# Antibody Fv substitutions against an acyl carrier protein

The target was an acyl carrier protein from Actinomycetes.

Target sequence: MTTKTTIEARVKKIVAEKLELTREVNPLAEIIVDLGADDLTMAEIIAALEEEFSLEIPEGDAKRIRTTNDAITYVEMRVPR

Starting Fv, numbered sequentially along each chain: VH: EVQLVQSGAEVKKPGSSVKVSCKASGGTFRGHLASWVRQAPGQGLEWMGVIAFNLGLANYAQKFQGRVTITADESTSTAYMELSSLRSEDTAVYYCARNMYGSTSLIFEYWGQGTLVTVSS VL: NFMLTQPHSVSESPGKTVTISCTRSSGSIDDNTVQWYQQRPGSAPTTVIYENDKRPSGVPDRFSGSIDSSSNSASLTISGLKTEDEADYYCQSEVSSGKAAVFGGGTKLTVL

Structure prediction before any mutation:
């Protein structure tokens, strides 16, 4: 199992849990527009990502995270090897 | 079908900079990774760097760190690569490439036509 | 980081089978997926294999990819070789997802 697969699975789990979904999240769906998150839920997702991956996600970066795929890409590019 | 269309060939003097553009048509860079890869005459492919298009985050090959800047313009679906302090060794064809749909890996599905940059005195 | 080593050139007759190797210098070939690109003279590369052994739509099934963990290598195999297969072939992998790509040195395939 590669590091990418592990990060992808962990991010998808966080998003699904905060949205209270029981099925796999389409990673290309927009978290707010398509999956129905409000701003509070989005903030909770960002905070959970920060905690899970020991990252700081500035507000300017957080605003650019619109899909689960965006979140996966962000974490993959920022997490130390 | 997605096409990546790059800006035209350039002739540059040593010490100058070049900025190459790569526009997606029939598709988008949105939510994708875009890479720049170069090929000197008679040589192999050399990866230069990548940008996560709508995040604005870039990683660069160590060889080019400090000389290359990769940027994205989401509104025009265009990626840019700027290489500064040009030398004769920088003469090459410069390609842009977009990653595979639905992937966060560097798996290049579409390639631009290439842009020849010639650095000569 | 690591290098991907390919033979400089290979040649084979039409109708035959050729295999191009791609050996990873450090770490495991299994750590990241391997892609293969075909580049005809004067043209941009095109993808013939991704994720070790998958073919994009439109790539004939005579192109196949494989991984050999014991030799720490990937291979591109082209069966039923045609003159149009004459090209340069590059393997490619990643150091880490989304961080850096590594290309092999390329292999010139001549079809005699």
């Amino acid at each position: 199992m590669t590091t990418k697969t592990t990060i992808e699975a962990r991010v998808k789990k966080i998003v699904a849990e905060k949205l209270e979904l029981t099925r796999e999240v389409n990673p290309l769906a927009e978290i707010i527009v398509d999956l129905g998150a409000d701003d509070l839920t989005m903030a909770e997702i960002i905070a959970a990502l920060e905690e899970e991956f020991s990252l700081e996600i500035p507000e300017g970066d957080a605003k650019r995270i619109r899909t689960t795929n965006d979140a996966i890409t962000y974490v993959e590019m920022r997490v130390p090897r | 079908e997605v096409q990546l269309v790059q800006s035209g060939a350039e002739v540059k003097k040593p010490g100058s900079s070049v900025k190459v553009s790569c526009k997606a048509s029939g598709g988008t860079f949105r939510g994708h990774l875009a890479s720049w890869v170069r090929q000197a005459p008679g040589q192999g492919l050399e990866w230069m760097g990548v940008i996560a298009f709508n995040l604005g985050l870039a990683n660069y090959a160590q060889k080019f760190q400090g000389r290359v800047t990769i940027t994205a313009d989401e509104s025009t679906s265009t990626a840019y690569m700027e290489l500064s302090s040009l030398r004769s060794e920088d003469t090459a064809v410069y390609y842009c490439a977009r990653n595979m749909y639905g992937s966060t890996s560097l798996i290049f599905e579409y390639w631009g036509q290439g842009t020849l940059v010639t650095v000569s005195s | 980081n690591f290098m991907l080593t390919q033979p400089h050139s290979v040649s084979e007759s039409p109708g035959k089978t050729v295999t191009i190797s791609c050996t990873r210098s450090s770490g495991s070939i299994d750590d990241n997926t391997v892609q293969w690109y075909q580049q005809r003279p004067g043209s941009a590369p095109t993808t013939v294999i991704y994720e070790n052994d998958k073919r994009p739509s439109g790539v004939p099934d005579r192109f196949s990819g494989s991984i050999d963990s014991s030799s720490n290598s990937a291979s591109l195999t082209i069966s039923g070789l045609k003159t149009e297969d004459e090209a340069d072939y590059y393997c490619q992998s990643e150091v880490s997802s989304g961080k850096a790509a590594v290309f092999g040195g390329g292999t010139k395939l001549t079809v005699l």

All structures and outcomes described here were predicted by computation, not measured.

## VH L55E

Replacing VH Leu55 with glutamate gave a large predicted loss. This CDR-H2 leucine had nestled among target Arg64, Ile65, Asp70, Thr73 and Tyr74. The mutant could not be placed reliably on the target, leaving its contacts uncertain. A carboxylate would probably be costly to bury beside Ile65 and Tyr74, especially with acidic Asp70 nearby. The starting Fv remained the working design.

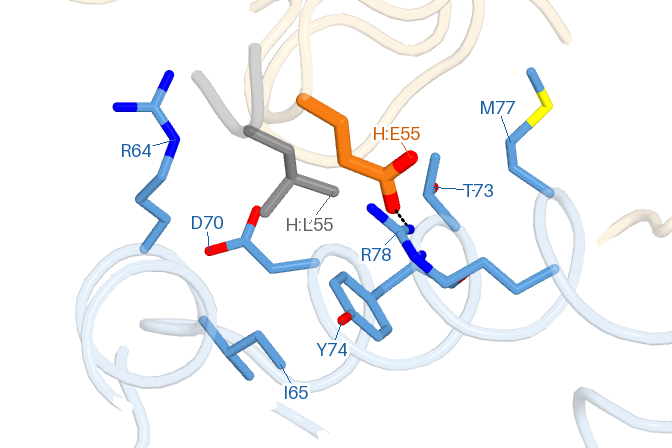
VH L55E, with the old side chain in gray, the new one in orange, and target residues including Ile65, Asp70 and Tyr74 in blue. In every panel, a dashed line is a polar contact in that particular model; the description keeps to bonds found in a majority of the models.

## VH L55H

Histidine at the same position was predicted to weaken binding severely. Again, no trustworthy binding geometry emerged to compare with the leucine's contacts. Histidine need not be charged, which suggested that a polar, rigid ring was itself a poor match for the patch around target Ile65 and Tyr74. Leucine stayed.

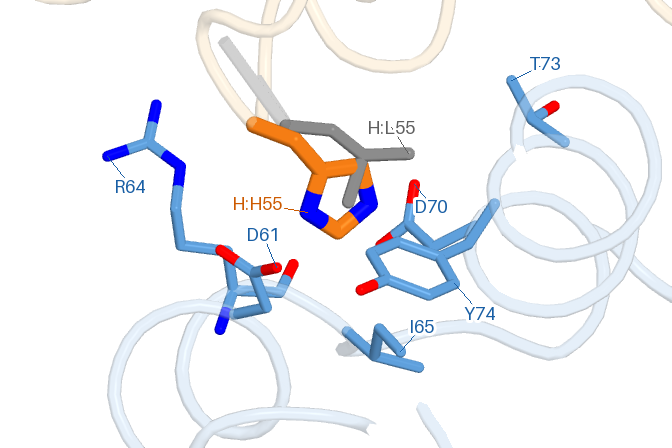
VH L55H, overlaid on the earlier design's pose, with target Asp61, Arg64, Ile65, Asp70, Thr73 and Tyr74.

## VH A34V

Predicted affinity rose with VH A34V in CDR-H1, and this mutant became the working design. Neither alanine nor valine made a steady contact with the target, although the backbone of VH Thr104 gained a hydrogen bond to target Lys4. The larger side chain may have adjusted the packing beneath the binding loops, but the contacts did not establish a mechanism.

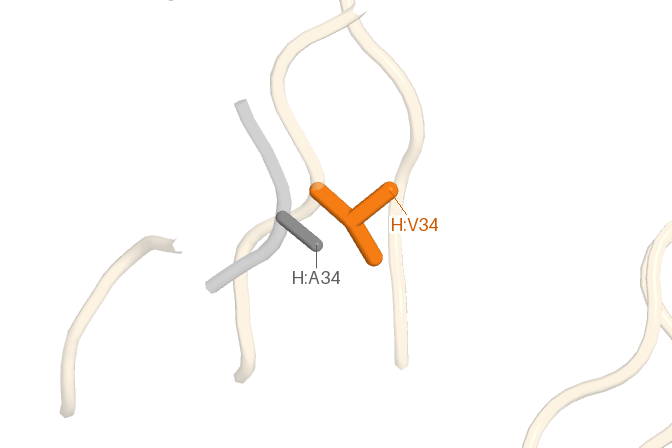
VH A34V, with no target residue near enough to be shown.

## VH G31N

VH G31N, also in CDR-H1, brought a predicted gain and was carried forward. Glycine had only grazed target Leu28 and Asp70, whereas asparagine rested against Leu28. Elsewhere, VH Asn59 gained a hydrogen bond to target Arg78, and VH Leu55 lost its packing with target Asp70. Covering more of the leucine plausibly helped, though the shifts in CDR-H2 may also have contributed.

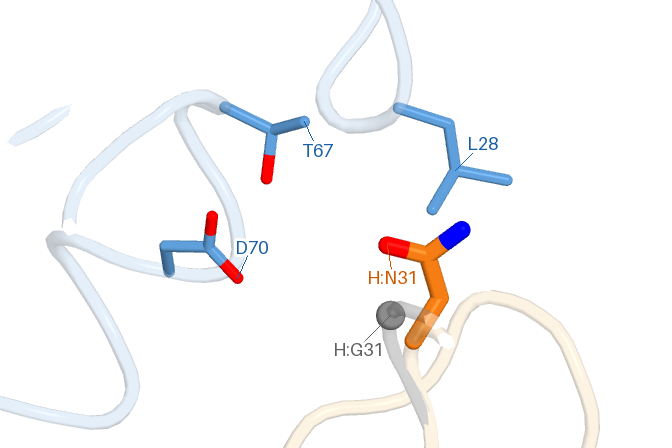
VH G31N beside target Leu28, Thr67 and Asp70.

## VL G98P

Proline in place of VL Gly98 was predicted to strengthen binding and joined the working design. The CDR-L3 glycine had no steady partner, but the proline ring lay against Pro80 and Arg81 at the target's C terminus. Its neighbours engaged too: VL Ser97 met target Val79, and VL Lys99 formed a main-chain hydrogen bond with the backbone of target Glu76. Proline adds nonpolar surface and restricts the backbone, so it may have both supplied a contact and steadied the loop.

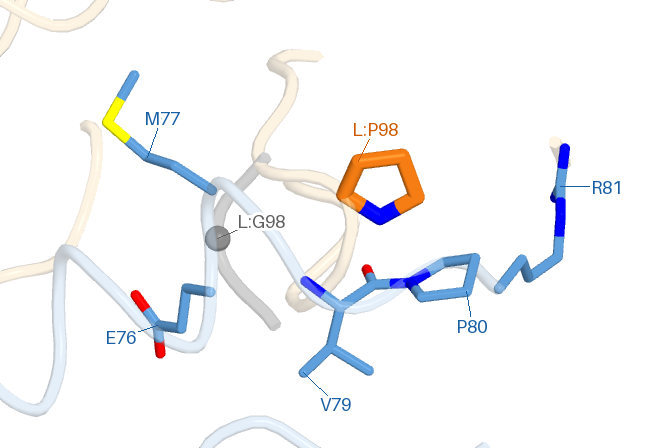
VL G98P, with the earlier binder overlaid on the mutant's pose, near target Glu76, Met77, Val79, Pro80 and Arg81.

## VH G102A

Predicted binding was essentially unchanged by VH G102A in CDR-H3. Alanine preserved the backbone hydrogen bond to target Asn69 and added contact with target Leu28. There was apparently room for a methyl group but little reward for it, and glycine was retained.

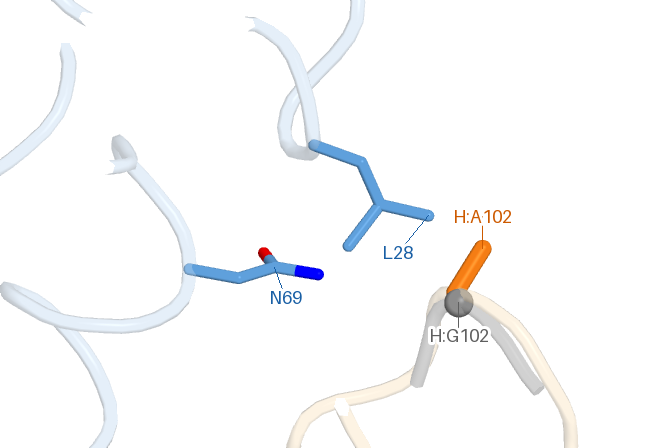
VH G102A with target Leu28 and Asn69.

## VH L55W

With tryptophan at VH position 55, predicted affinity fell sharply, and the substitution was dropped. The indole kept the leucine's contacts with target Arg64, Ile65, Thr73 and Tyr74, reached Asp61 and Asp70, and hydrogen-bonded to the Asp70 backbone. VH Ala52 also gained contact with target Met77. However, VH Asn54 lost both its hydrogen bond and its packing with target Asp70, and VH Asn59 lost its bond to the target Met77 backbone.

The bulky ring probably won its contacts at the expense of the surrounding loop. Taken with glutamate and histidine, it pointed to a site suited to a medium-sized aliphatic side chain.

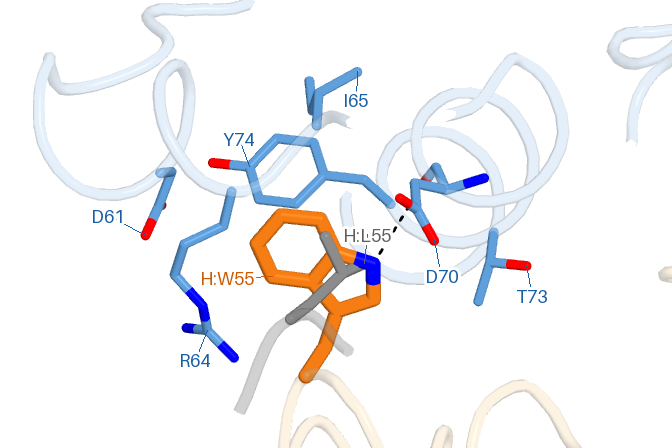
VH L55W among target Asp61, Arg64, Ile65, Asp70, Thr73 and Tyr74.

## VH T104W

VH T104W in CDR-H3 was expected to hurt binding badly. Threonine had hydrogen-bonded to target Lys4 through both backbone and side chain, bonded to Glu8, and sat against Asn69 and Ile72. Tryptophan still bonded to Glu8 and lay against Glu8, Pro27 and Ile72, but gave up Lys4 and Asn69. VH Asn54 also lost its packing with target Asp70. The indole seemed unable to reproduce the compact polar network, and threonine stayed.

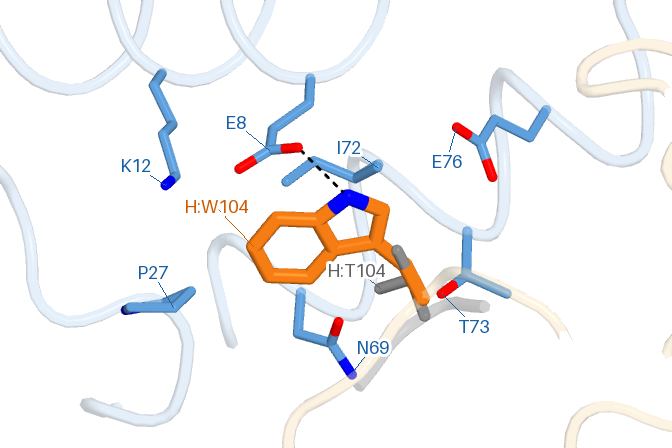
VH T104W with target residues including Glu8, Pro27, Asn69 and Ile72.

## VH A58I

Isoleucine at VH position 58 in CDR-H2 left predicted affinity about where it was and was not adopted. Alanine had merely brushed target Met77, and isoleucine made only glancing contact with Met77 and Arg78. Packing against target Asp70 passed from VH Asn54 to VH Leu55, perhaps an even exchange.

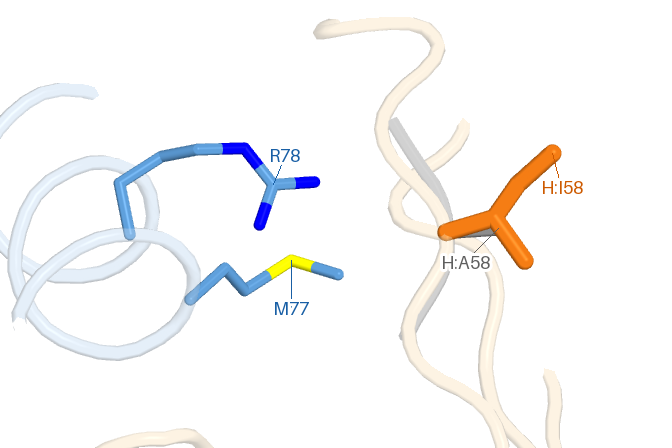
VH A58I near target Met77 and Arg78.

## VL K99L

The CDR-L3 mutant VL K99L showed neither a predicted gain nor a loss. Lysine had formed a salt bridge with target Glu76 while lying close to the like charge of target Lys4. Leucine removed both interactions but kept the main-chain bond to Glu76 and the packing against Glu76 and Met77.

Nearby, target Lys4 gained a salt bridge with VL Glu94 and a hydrogen bond with VH Ser105, while target Glu76 gained a hydrogen bond with VH Thr104 and lost contact with VL Ser97. These changes may have cancelled out. The working design kept lysine.

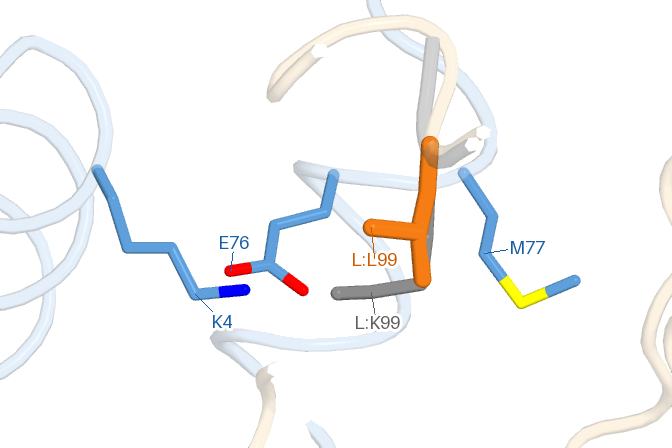
VL K99L with target Lys4, Glu76 and Met77.

## VH G56A

VH G56A made no appreciable difference to predicted binding and was set aside. Both glycine and alanine at this CDR-H2 position only skimmed target Arg64, so the methyl group apparently had little to engage. A new contact between VH Val50 and target Met77 brought no evident benefit.

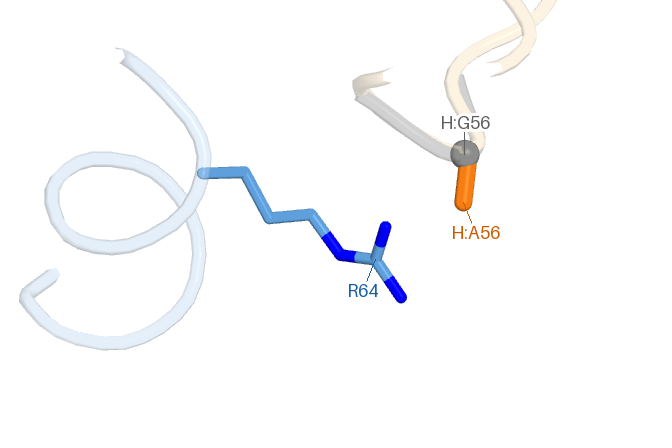
VH G56A beside target Arg64.

## VL K99Q

Predicted affinity held level when VL Lys99 became glutamine, so lysine again remained. Glutamine kept the main-chain bond and packing with target Glu76, but lost the salt bridge and the Met77 contact. Target Lys4, relieved of a neighbouring positive charge, paired with VL Glu94, while VL Ser97 and VL Pro98 lost contact with target Glu76 and Pro80, respectively. Lysine, leucine and glutamine all made the same backbone bond, suggesting that the main chain mattered more here than the side chain.

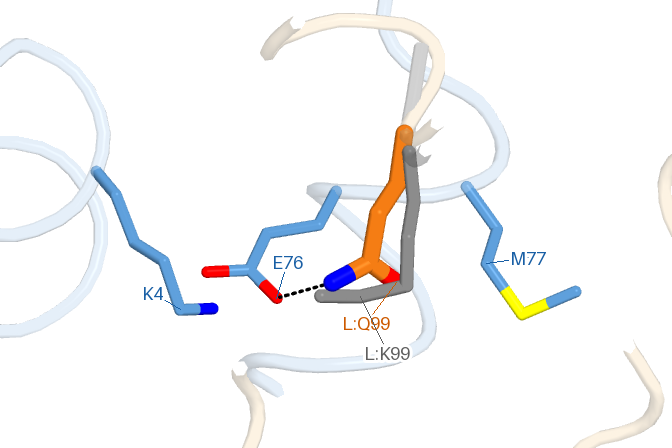
VL K99Q alongside target Lys4, Glu76 and Met77.

## VH S105D

Aspartate in place of VH Ser105 in CDR-H3 was predicted to be neutral for binding and was not kept. It turned a marginal contact with target Lys4 into a salt bridge. The cost of stripping water from the charged groups may have offset their attraction.

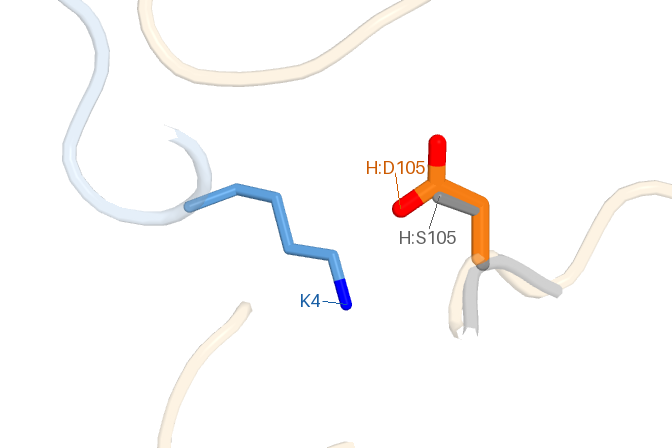
VH S105D next to target Lys4.

## VH T104S

Predicted binding was reduced by VH T104S. Serine retained a hydroxyl, yet lost the hydrogen bonds to target Lys4 and Glu8 and only lightly touched Asn69, Ile72, Thr73 and Glu76. The backbone bond from VH Gly102 to target Asn69 also disappeared. Threonine's methyl group probably supplied packing that oriented its hydroxyl, a fit that neither the smaller serine nor the much larger tryptophan matched. Threonine was retained.

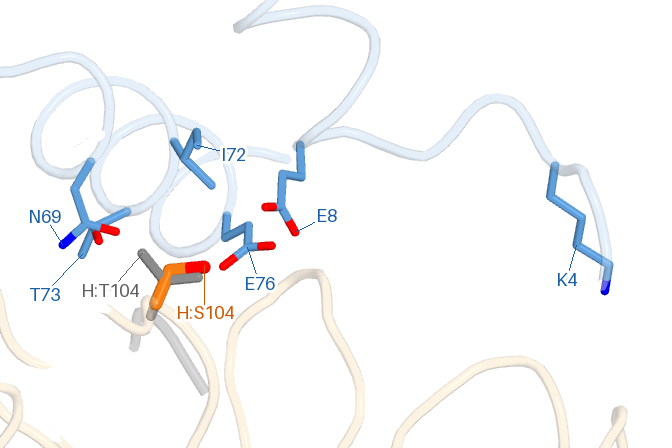
VH T104S among target Lys4, Glu8, Asn69, Ile72, Thr73 and Glu76.

## VL N32D

VL N32D in CDR-L1 was expected neither to help nor to hurt binding, and asparagine stayed. It had been at the edge of contact with target Lys4, and aspartate found no steady partner despite its complementary charge. Instead, VL Glu94 paired with that lysine while approaching acidic target Glu76, possibly balancing attraction with repulsion.

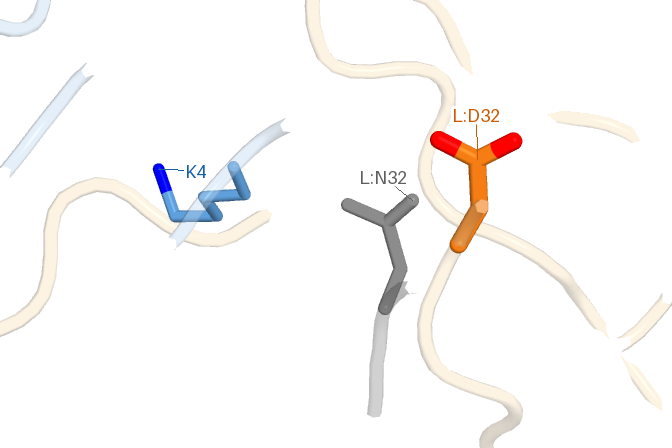
VL N32D with target Lys4.

## The final design and what the target favors

The best design combined VH A34V, VH G31N and VL G98P, for a large predicted gain over the start and a confidently modelled interface.

Final sequence: VH: EVQLVQSGAEVKKPGSSVKVSCKASGGTFRNHLVSWVRQAPGQGLEWMGVIAFNLGLANYAQKFQGRVTITADESTSTAYMELSSLRSEDTAVYYCARNMYGSTSLIFEYWGQGTLVTVSS VL: NFMLTQPHSVSESPGKTVTISCTRSSGSIDDNTVQWYQQRPGSAPTTVIYENDKRPSGVPDRFSGSIDSSSNSASLTISGLKTEDEADYYCQSEVSSPKAAVFGGGTKLTVL

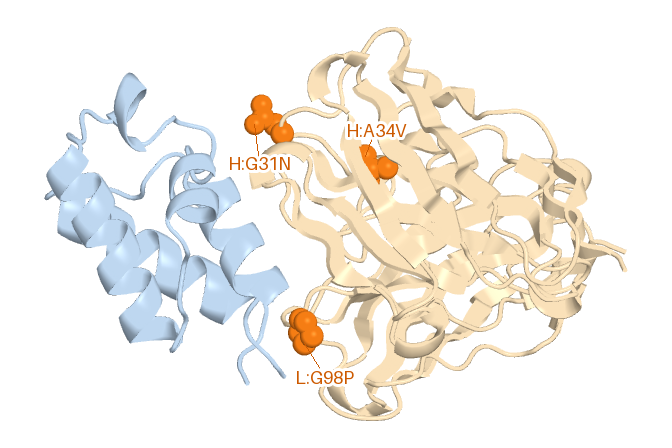
The whole final complex, with the target in pale blue, the binder in pale orange and the side chains that differ from the start as orange spheres.

The predictions favored a medium-sized aliphatic residue, leucine, at VH position 55, against target Arg64, Ile65, Thr73 and Tyr74. Around it, VH Asn54 and VH Asn59 supplied hydrogen bonds, and VH Leu57 covered target Tyr74 and Met77. At VH position 104 they favored threonine, small, branched and able to bond to target Lys4 and Glu8.

They also preferred proline at VL position 98, against the target's C terminus, valine at VH position 34 and asparagine at VH position 31. The last two may have acted indirectly, since neither was among the final model's steady contacts. VL position 99 tolerated leucine and glutamine, with its backbone bond intact.

The models argued against acidic, polar or bulky residues at VH position 55, and against enlarging or trimming VH Thr104. Extra bulk at the margins and new acidic residues near target Lys4 offered no predicted gain.